Substitutions in a nanobody designed against ribosomal protein uL22c

The starting design was a 122-residue nanobody (VHH) modelled against a mostly helical patch of the large ribosomal subunit protein uL22c from Gracilaria tenuistipitata.

Starting design: QLQLVESGGGLVQAGGSLRLSCTASGFSYRMGWFRQGPGKEREFVASIKTSSGSTYYADSVKGRFTISRDNAKNTLYLQMNSLKSEDTAVYYCATYGRDSSSPRYGELKAYWGKGTRVTVSS

Target: MTNKTTKIQATGKYVRLSTAKTRRVLNQIKGKKYQEAILILEFMTYKPCKIIKKILESAGNNALNLKYEKQNLIIKQAFANDGPKLKRFQPRAQGRAFRIQKPTCHITINLSIN

The two are predicted to dock like this:
């Protein structure tokens, strides 16, 4: 007997967010129903929420394209991994540039059918 | 500036009922209720989409709480029935919308009320 495994996923790569702050938001939506997770992200004030919502909606649209209903979707996995750091120059009073690094991350959201 | 004013909180016996209300100014795409119990993180309770009236409830309140909205008054309600001690919390009205004083329609933001306390005694 063989079953097809359907992976309902979306990824955002090179997102200009810290992995740690992004994980805090993702932890609030892990295991939630899709519709509840969208609502949580709309009302949260944390910086990553708009980007995470877009990624979640992309995963939801992939599910709709496969003819699944949004009411049956659950957040199976939601995680972020470190991406490369973006190098910036900060002007200094001493007349030399100071290099700073801005974090990036890669965000993945997997949905399952309830 | 979008303003949210809650009322209706109080002390009630387990099994009892309360009705919360919240009046918002400005455009609201979605309105909802959250709550924060003693020593707990704020949690989602219920929401309503203003255009369609579509509702969504947290599992812990399904069947006991009813969210509704009066479009003419831009007033959000939460009817809370069969109250339990675990429903004790500060209840916050929230909207996802735009400030009426802002001309930029592309920026939806979350706005929160000050909260109204609900205490359910056993």

Residues are numbered sequentially along each chain, without an antibody numbering scheme. All structures and binding outcomes were computed, and none was checked by experiment.

Target Phe43 lay among binder Arg30, Phe34, Ala94, Tyr96, Ala110 and Trp112, the last of which also hydrogen-bonded to its backbone. Nearby, binder Phe44 covered target Glu36, Leu39 and Ile40, and binder Tyr56 rested on target Gln35, Glu36 and Leu39. Binder Arg30 also reached Leu39 and formed a salt bridge with target Glu42, against which Tyr96 lay. Binder Asp59 formed a salt bridge with target Lys33. All substitutions below were in the binder.

1. The Y56R/Y96R variant was modelled, and it appeared to impair binding severely relative to the starting design. No reliable pose was obtained, so the new contacts could not be described. Removing the aromatic rings that had covered target Leu39 and Phe43 may have been costly, but the substitutions could not be judged separately here.

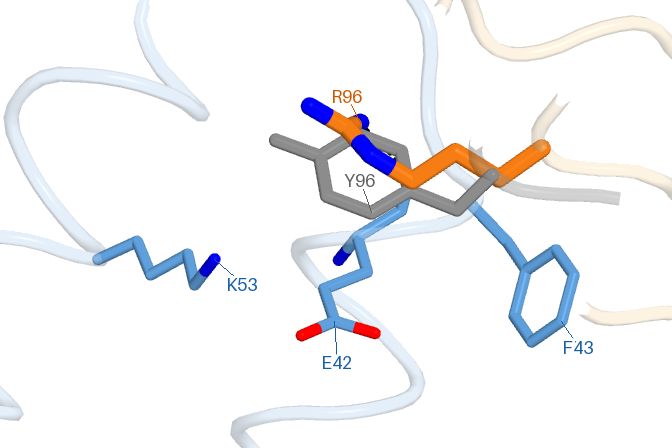
Y96R near target Glu42, Phe43 and Lys53, with the old side chain in gray, the new one in orange and target residues in blue. Dashes in these pictures mark polar contacts in a single prediction; the text counts only contacts that most of the models share.

2. For predicted binding, Y96R/G97A was beneficial, and this variant replaced the starting design as the current lead. Binder Arg96 kept the tyrosine's contacts with target Glu42 and Phe43 and added a hydrogen bond to the Glu42 backbone. Arginine offers an aliphatic stem for packing and a tip that donates hydrogen bonds, which plausibly suited this site. Binder position 97 made no persistent contact before or after.

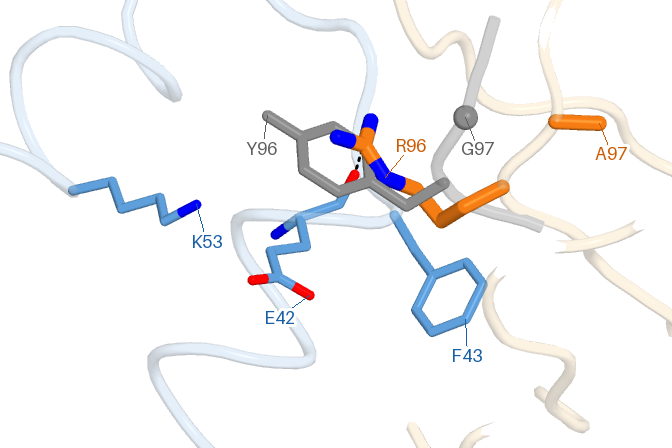
Y96R/G97A with target Glu42, Phe43 and Lys53.

3. The S28T/T95A variant was assessed, and its computed binding was stronger than that of the current lead. Binder position 28 had no lasting target contact as serine or threonine, and position 95 only grazed target Phe43 in both forms. The contacts therefore did not explain the gain. Both substitutions were carried forward alongside Y96R/G97A.

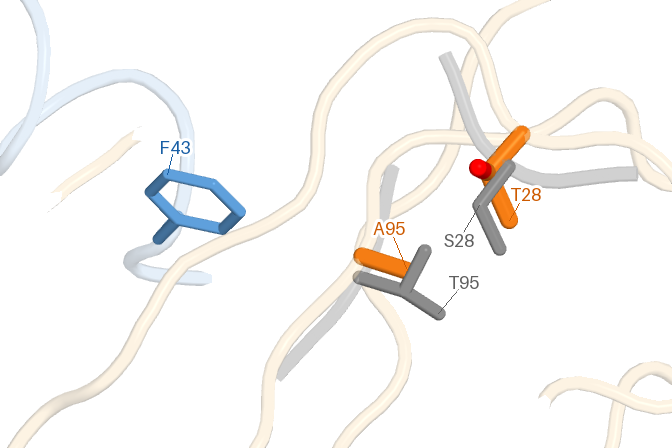
S28T/T95A with target Phe43.

4. The prediction for S100K was essentially unchanged binding. Neither serine nor lysine at binder position 100 engaged the target consistently, so the added length and positive charge presumably had little to act on. The substitution was not retained.

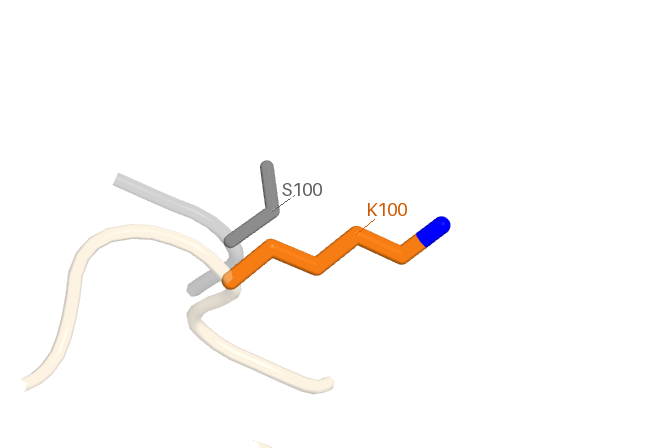
S100K, with no target residue near enough to be drawn.

5. When G32W/R96V was modelled, it appeared to weaken binding greatly, and it was not kept. The nanobody adopted a different pose. Binder Gly32 had only brushed target Phe43, whereas Trp32 lay against target Leu39 and hydrogen-bonded to Glu42. Binder Val96 met target Leu39, Ile40 and Phe43, but its side chain could not supply arginine's bond to the Glu42 backbone. Either the added bulk or the missing donor could have shifted the pose.

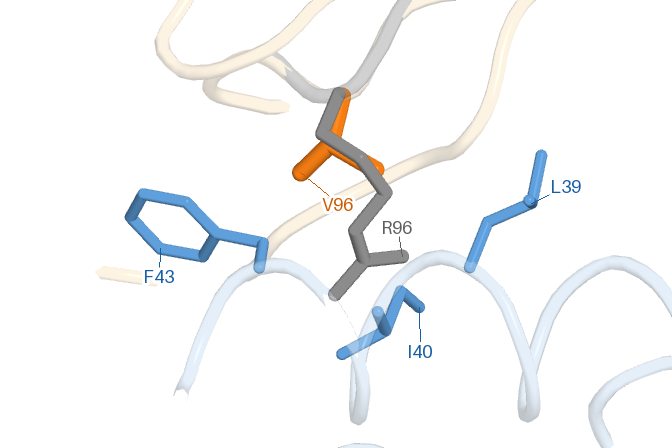
R96V with target Leu39, Ile40 and Phe43, the old binder superposed on the new pose.

6. For computed binding, R30Y/Y56L was strongly detrimental, and the current lead stood. Binder Arg30 had rested on target Leu39 and Phe43, while Tyr30 merely skimmed Glu42 and Phe43. Binder Leu56 retained target Glu36 and Leu39 but no longer reached Gln35, and binder Ser47 lost its contact with Leu39. Thinner coverage of the target helix was a likely cause, although neither substitution was isolated.

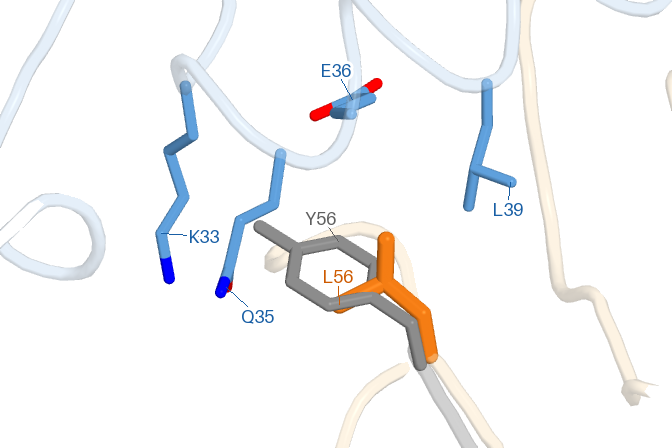
Y56L with target Lys33, Gln35, Glu36 and Leu39.

7. The A110L variant was assessed, and its predicted binding was far weaker than that of the current lead. Binder Ala110 had sat against target Phe43; Leu110 contacted both Ile40 and Phe43, but in an altered pose. This suggested that the original arrangement had no room for a large branched side chain, even a hydrophobic one beside a hydrophobic patch. Ala110 was kept.

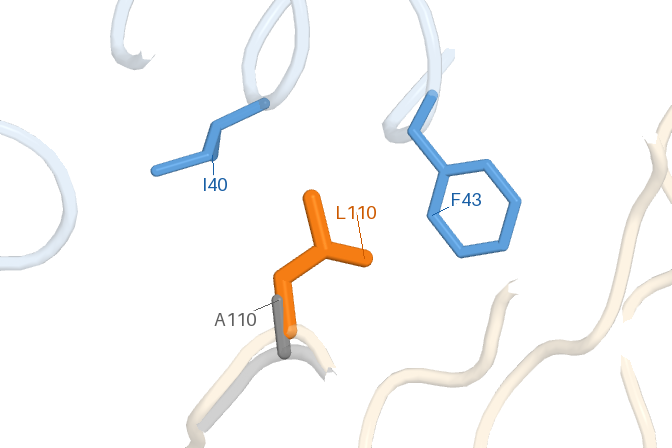
A110L with target Ile40 and Phe43, the old binder superposed on the new pose.

8. The computed result for G32W/A94S was much poorer binding, and neither substitution was retained. Binder Gly32 had been at the margin of target Phe43 and Ala94 directly against it, but the variant could not be placed with confidence. Tryptophan may have crowded this space, and serine may have put a hydroxyl in a nonpolar setting.

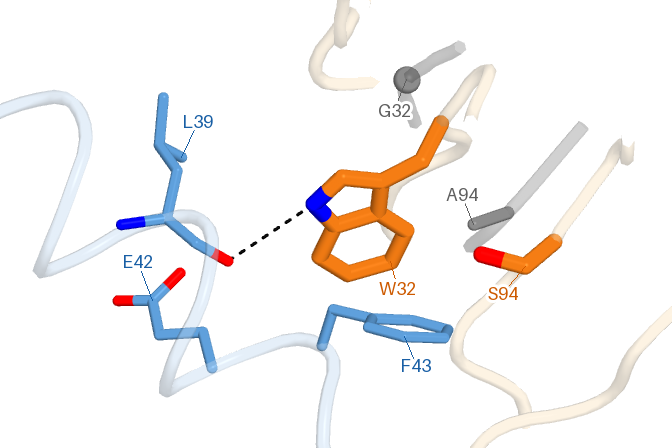
G32W/A94S with target Leu39, Glu42 and Phe43.

9. In the model, R30I/S47L appeared to impair binding markedly, leaving the current lead in place. Binder Arg30 and Ser47 had both contacted target Leu39, with Arg30 also reaching Phe43. The variant gave no dependable pose, so the cause remained uncertain. Making both positions hydrophobic did not help, perhaps because the branched side chains fitted poorly.

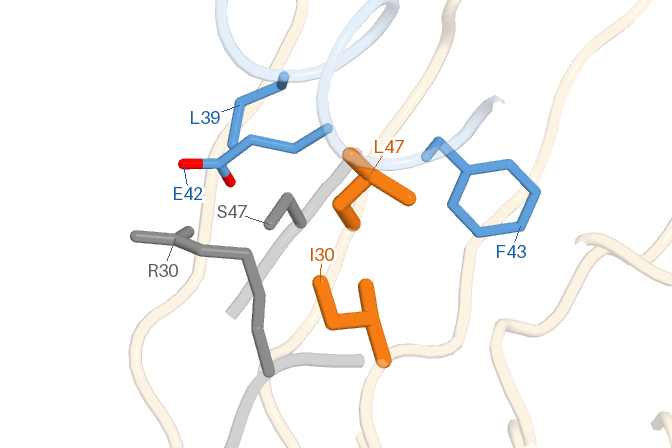
R30I/S47L with target Leu39, Glu42 and Phe43.

10. For predicted binding, R96Y/K109P was highly detrimental and was not adopted. No well-defined complex emerged. Binder Arg96 had provided packing on target Glu42 and Phe43 and a bond to the Glu42 backbone, whereas Lys109 had made no stable contact. Losing the arginine may have sufficed, though proline could also have distorted the binder backbone beside Ala110.

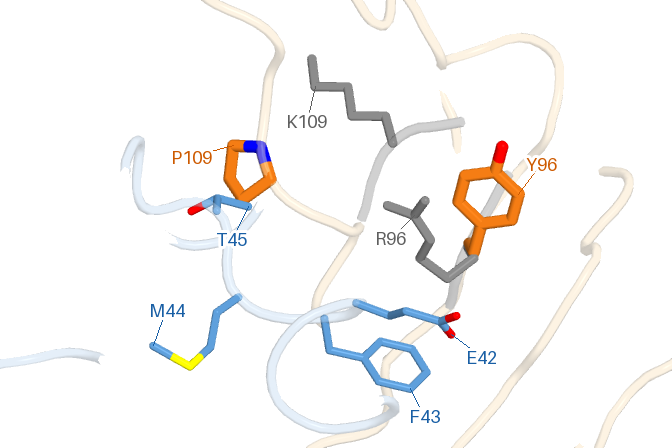
R96Y/K109P superposed on the earlier design's pose, with target Glu42, Phe43, Met44 and Thr45.

11. The S47M variant had modelled binding far weaker than that of the current lead. Binder Ser47 had contacted target Leu39, and the longer Met47 extended to Phe43 as well, while binder Arg30 lost its own contact with Phe43. Methionine thus seemed to gain its contact by displacing a neighbour from the ring. Serine was retained.

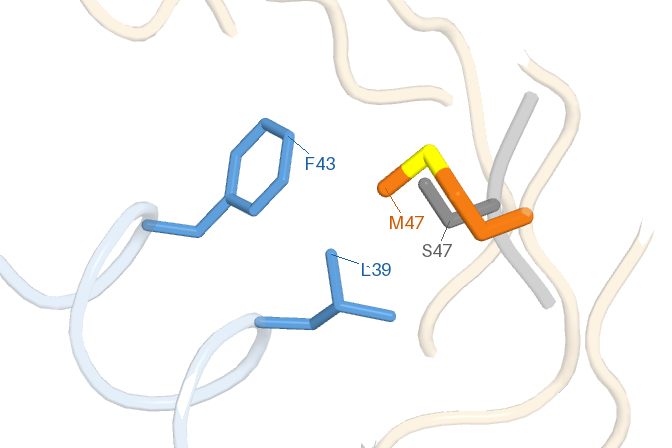
S47M with target Leu39 and Phe43.

12. The prediction for Y56N/A110N was much poorer binding, and the variant was set aside. Binder Asn56 kept target Leu39 but gave up the tyrosine's contacts with Gln35 and Glu36. Binder Asn110 stayed against target Phe43 and gained a hydrogen bond to the Glu42 backbone. Elsewhere, binder Ser47 left Leu39, binder Trp112 lost its bond to the Phe43 backbone, and a salt bridge between binder Glu107 and target Lys50 disappeared. These losses apparently outweighed the new bond.

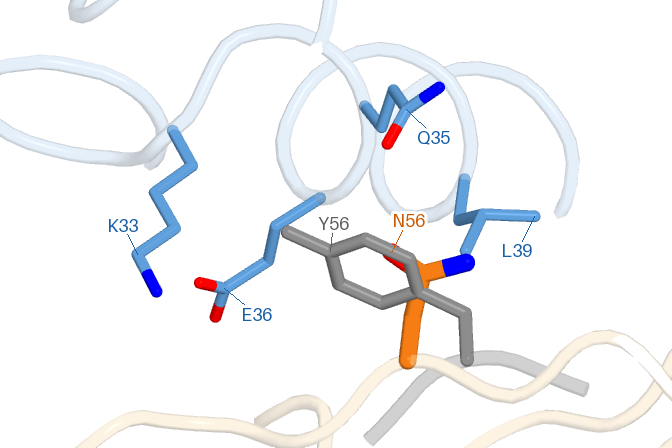
Y56N with target Lys33, Gln35, Glu36 and Leu39.

13. When A95T/L108Y was modelled, it appeared to impair binding, and it was not carried forward. Binder position 95 remained in marginal contact with target Phe43, and position 108 had no persistent contact as either residue. The salt bridge from neighbouring binder Glu107 to target Lys50 was lost, which pointed to a possible indirect effect on the shape of the binder loop.

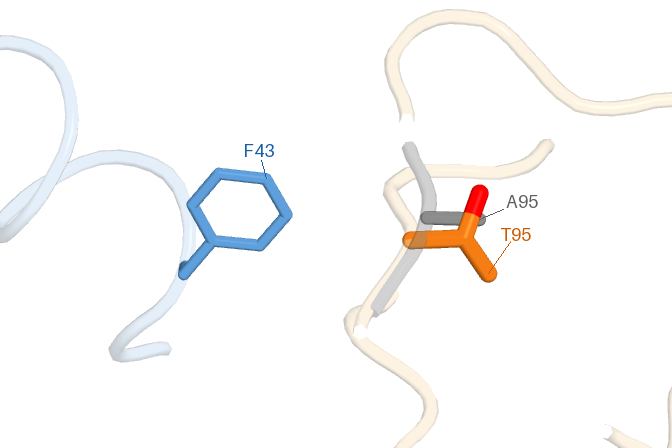
A95T with target Phe43.

14. For computed binding, R30K/A95M was detrimental, and the current lead was unchanged. Binder Lys30 preserved the contacts with target Leu39 and Phe43 and formed a salt bridge with Glu42, which Arg30 no longer made in the current lead. Binder Met95, like alanine, scarcely met Phe43. The contacts did not account for the decline, and an added salt bridge was no guarantee of improvement.

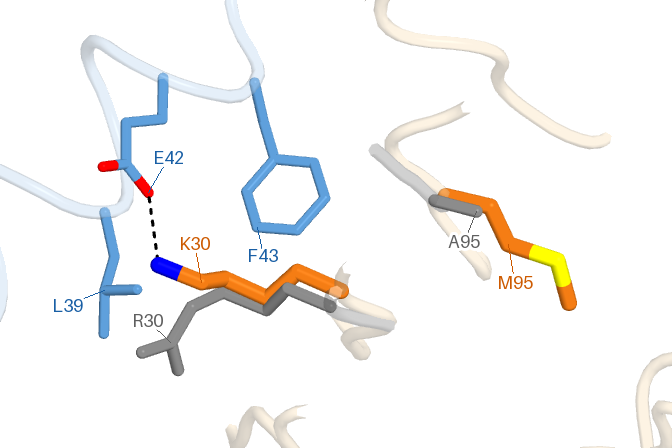
R30K/A95M with target Leu39, Glu42 and Phe43.

15. The A95T/R96Y variant was assessed, and its predicted binding was weaker than that of the current lead. Both binder positions had returned to their starting residues. Thr95 still grazed target Phe43, while Tyr96 lay against Glu42 without arginine's backbone hydrogen bond or its packing on Phe43. The visible losses were thus at position 96. Neither reversion was kept.

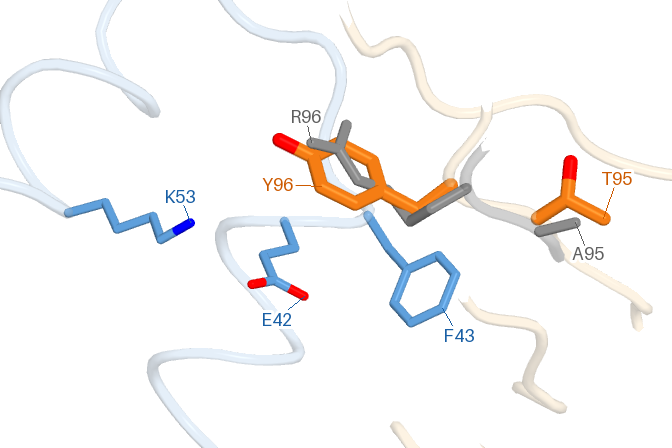
A95T/R96Y with target Glu42, Phe43 and Lys53.

16. The computed result for R96Y alone was much poorer binding. Binder Tyr96 made only glancing contact with target Glu42 and Phe43, the backbone hydrogen bond was gone, and binder Ser47 parted from target Leu39. This variant isolated the value of Arg96, which was retained. The penalty exceeded that in variant 15, suggesting that the fit of tyrosine depended on its neighbour at position 95.

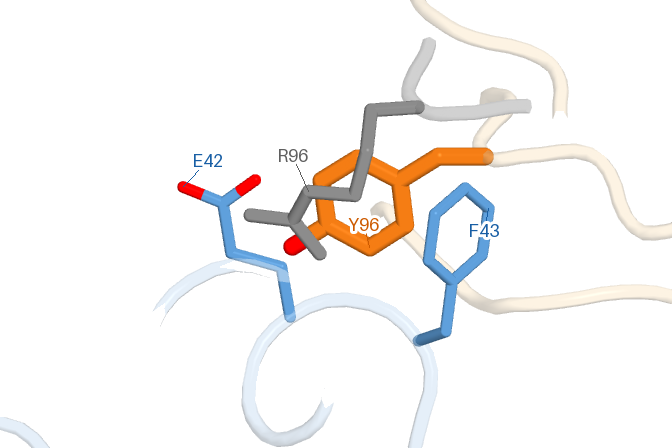
R96Y with target Glu42 and Phe43.

17. As modelled, R30V/Y56N appeared to impair binding severely and was not adopted. No trustworthy pose was found. Both substitutions shortened binder side chains that had lain across target Leu39, with Arg30 extending to Phe43 and Tyr56 to Gln35 and Glu36. Loss of reach was a plausible explanation, although the share of each substitution was unknown.

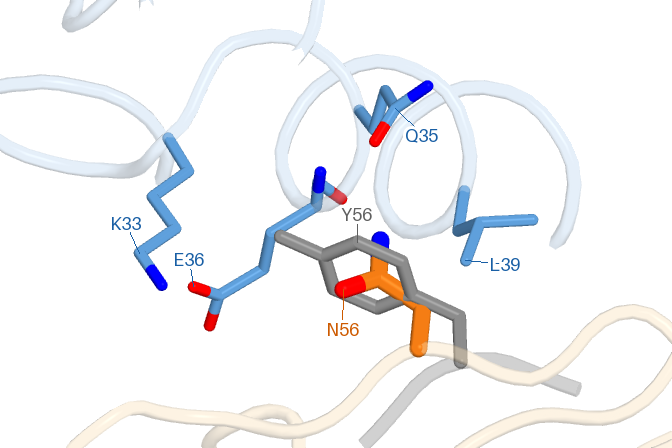
Y56N with target Lys33, Gln35, Glu36 and Leu39.

18. For predicted binding, A110S was beneficial, and the variant became the current lead. Binder Ser110 kept alanine's contact with target Phe43 and added hydrogen bonds to the backbone of Glu42 and Phe43. Binder Trp112 lost its bond to the Phe43 backbone, while binder Asp59 gained packing against target Lys33. Serine probably suited the site because it supplied a hydroxyl with little added bulk, in contrast to the leucine of variant 7.

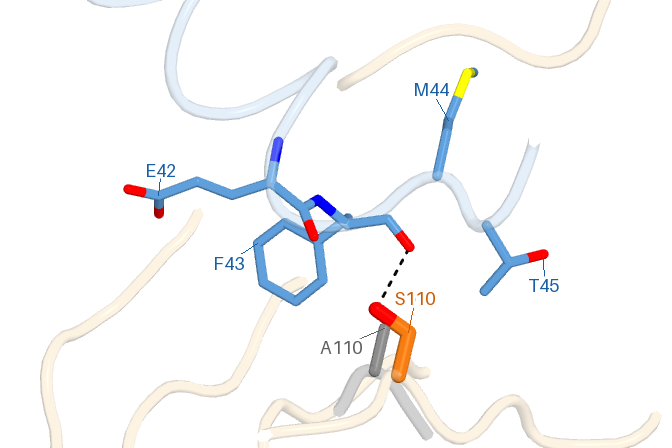
A110S with target Glu42, Phe43, Met44 and Thr45.

19. The G32I variant had computed binding far weaker than that of the current lead and was not kept. Where binder Gly32 had hardly met target Phe43, Ile32 pressed against Leu39 and Phe43. Binder Phe34 gained contact with target Ile40, and Trp112 recovered its bond to the Phe43 backbone. However, binder Tyr56 left Leu39, Asp59 lost its packing on target Lys33, and Ser110 lost its bond to the Phe43 backbone. Filling the space above glycine seemed to disturb the surrounding fit, consistent with both Trp32 variants.

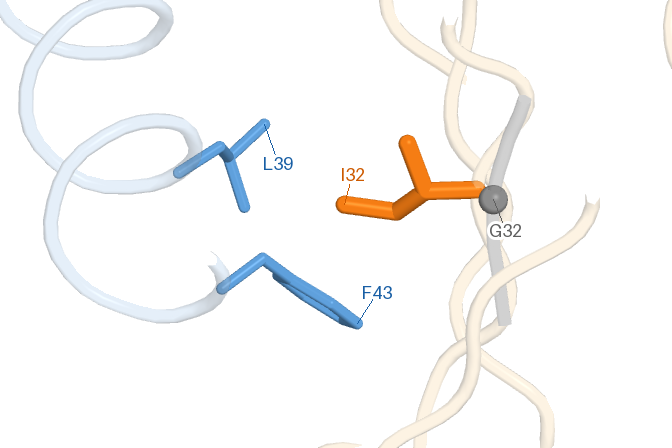
G32I with target Leu39 and Phe43.

The best design overall was variant 18, which carried S28T/T95A/Y96R/G97A/A110S. It was predicted to bind far better than the starting design, with moderate confidence in the modelled interface.

Final design: QLQLVESGGGLVQAGGSLRLSCTASGFTYRMGWFRQGPGKEREFVASIKTSSGSTYYADSVKGRFTISRDNAKNTLYLQMNSLKSEDTAVYYCAARARDSSSPRYGELKSYWGKGTRVTVSS

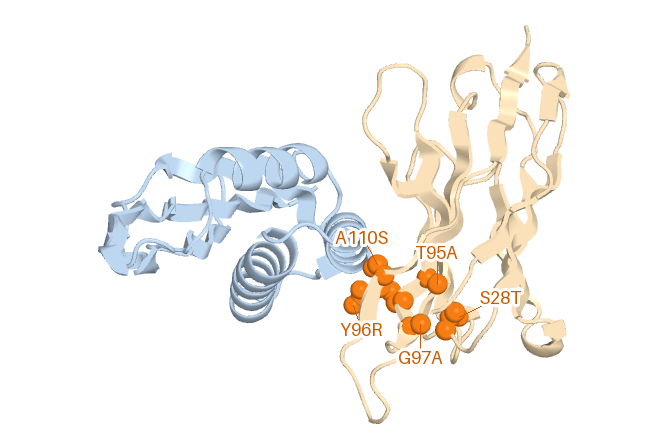
The whole final complex, with the target in pale blue, the binder in pale orange and side chains that differ from the start as orange spheres.

Taken together, the predictions favored a binder that enclosed target Phe43, covered Leu39 and hydrogen-bonded to the backbone of Glu42 and Phe43. The clearest preferences, each supported by a single substitution, were for a long hydrogen-bond donor at binder position 96 (arginine) and a small hydroxyl-bearing residue at position 110 (serine). Binder Thr28, Ala95 and Ala97 accompanied gains but made little or no contact, and their individual contributions were unresolved.

The favored interface also kept the long side chain of Arg30 across target Leu39 and Phe43, and the aromatic ring of Tyr56 along target Gln35, Glu36 and Leu39. Every variant that replaced either fared worse, although each carried another substitution. Binder Phe34, Phe44, Ala94 and Trp112 completed the nonpolar surface, flanked by salt bridges from binder Asp59 to target Lys33 and from binder Glu107 to target Lys50. Of these binder residues, only Ala94 was varied, and never alone. Binder Lys62 remained close to the like-charged target Lys33, a possible liability that went untested.

The predictions disfavored added bulk close to target Leu39 and Phe43. Isoleucine at binder position 32, methionine at 47 and leucine at 110 each made new hydrophobic contacts, yet each disrupted others or changed the pose, at a large cost in predicted binding. The preferred arrangement kept these positions small, as Gly32, Ser47 and Ser110, and left coverage of the helix to the aromatic and arginine side chains around them.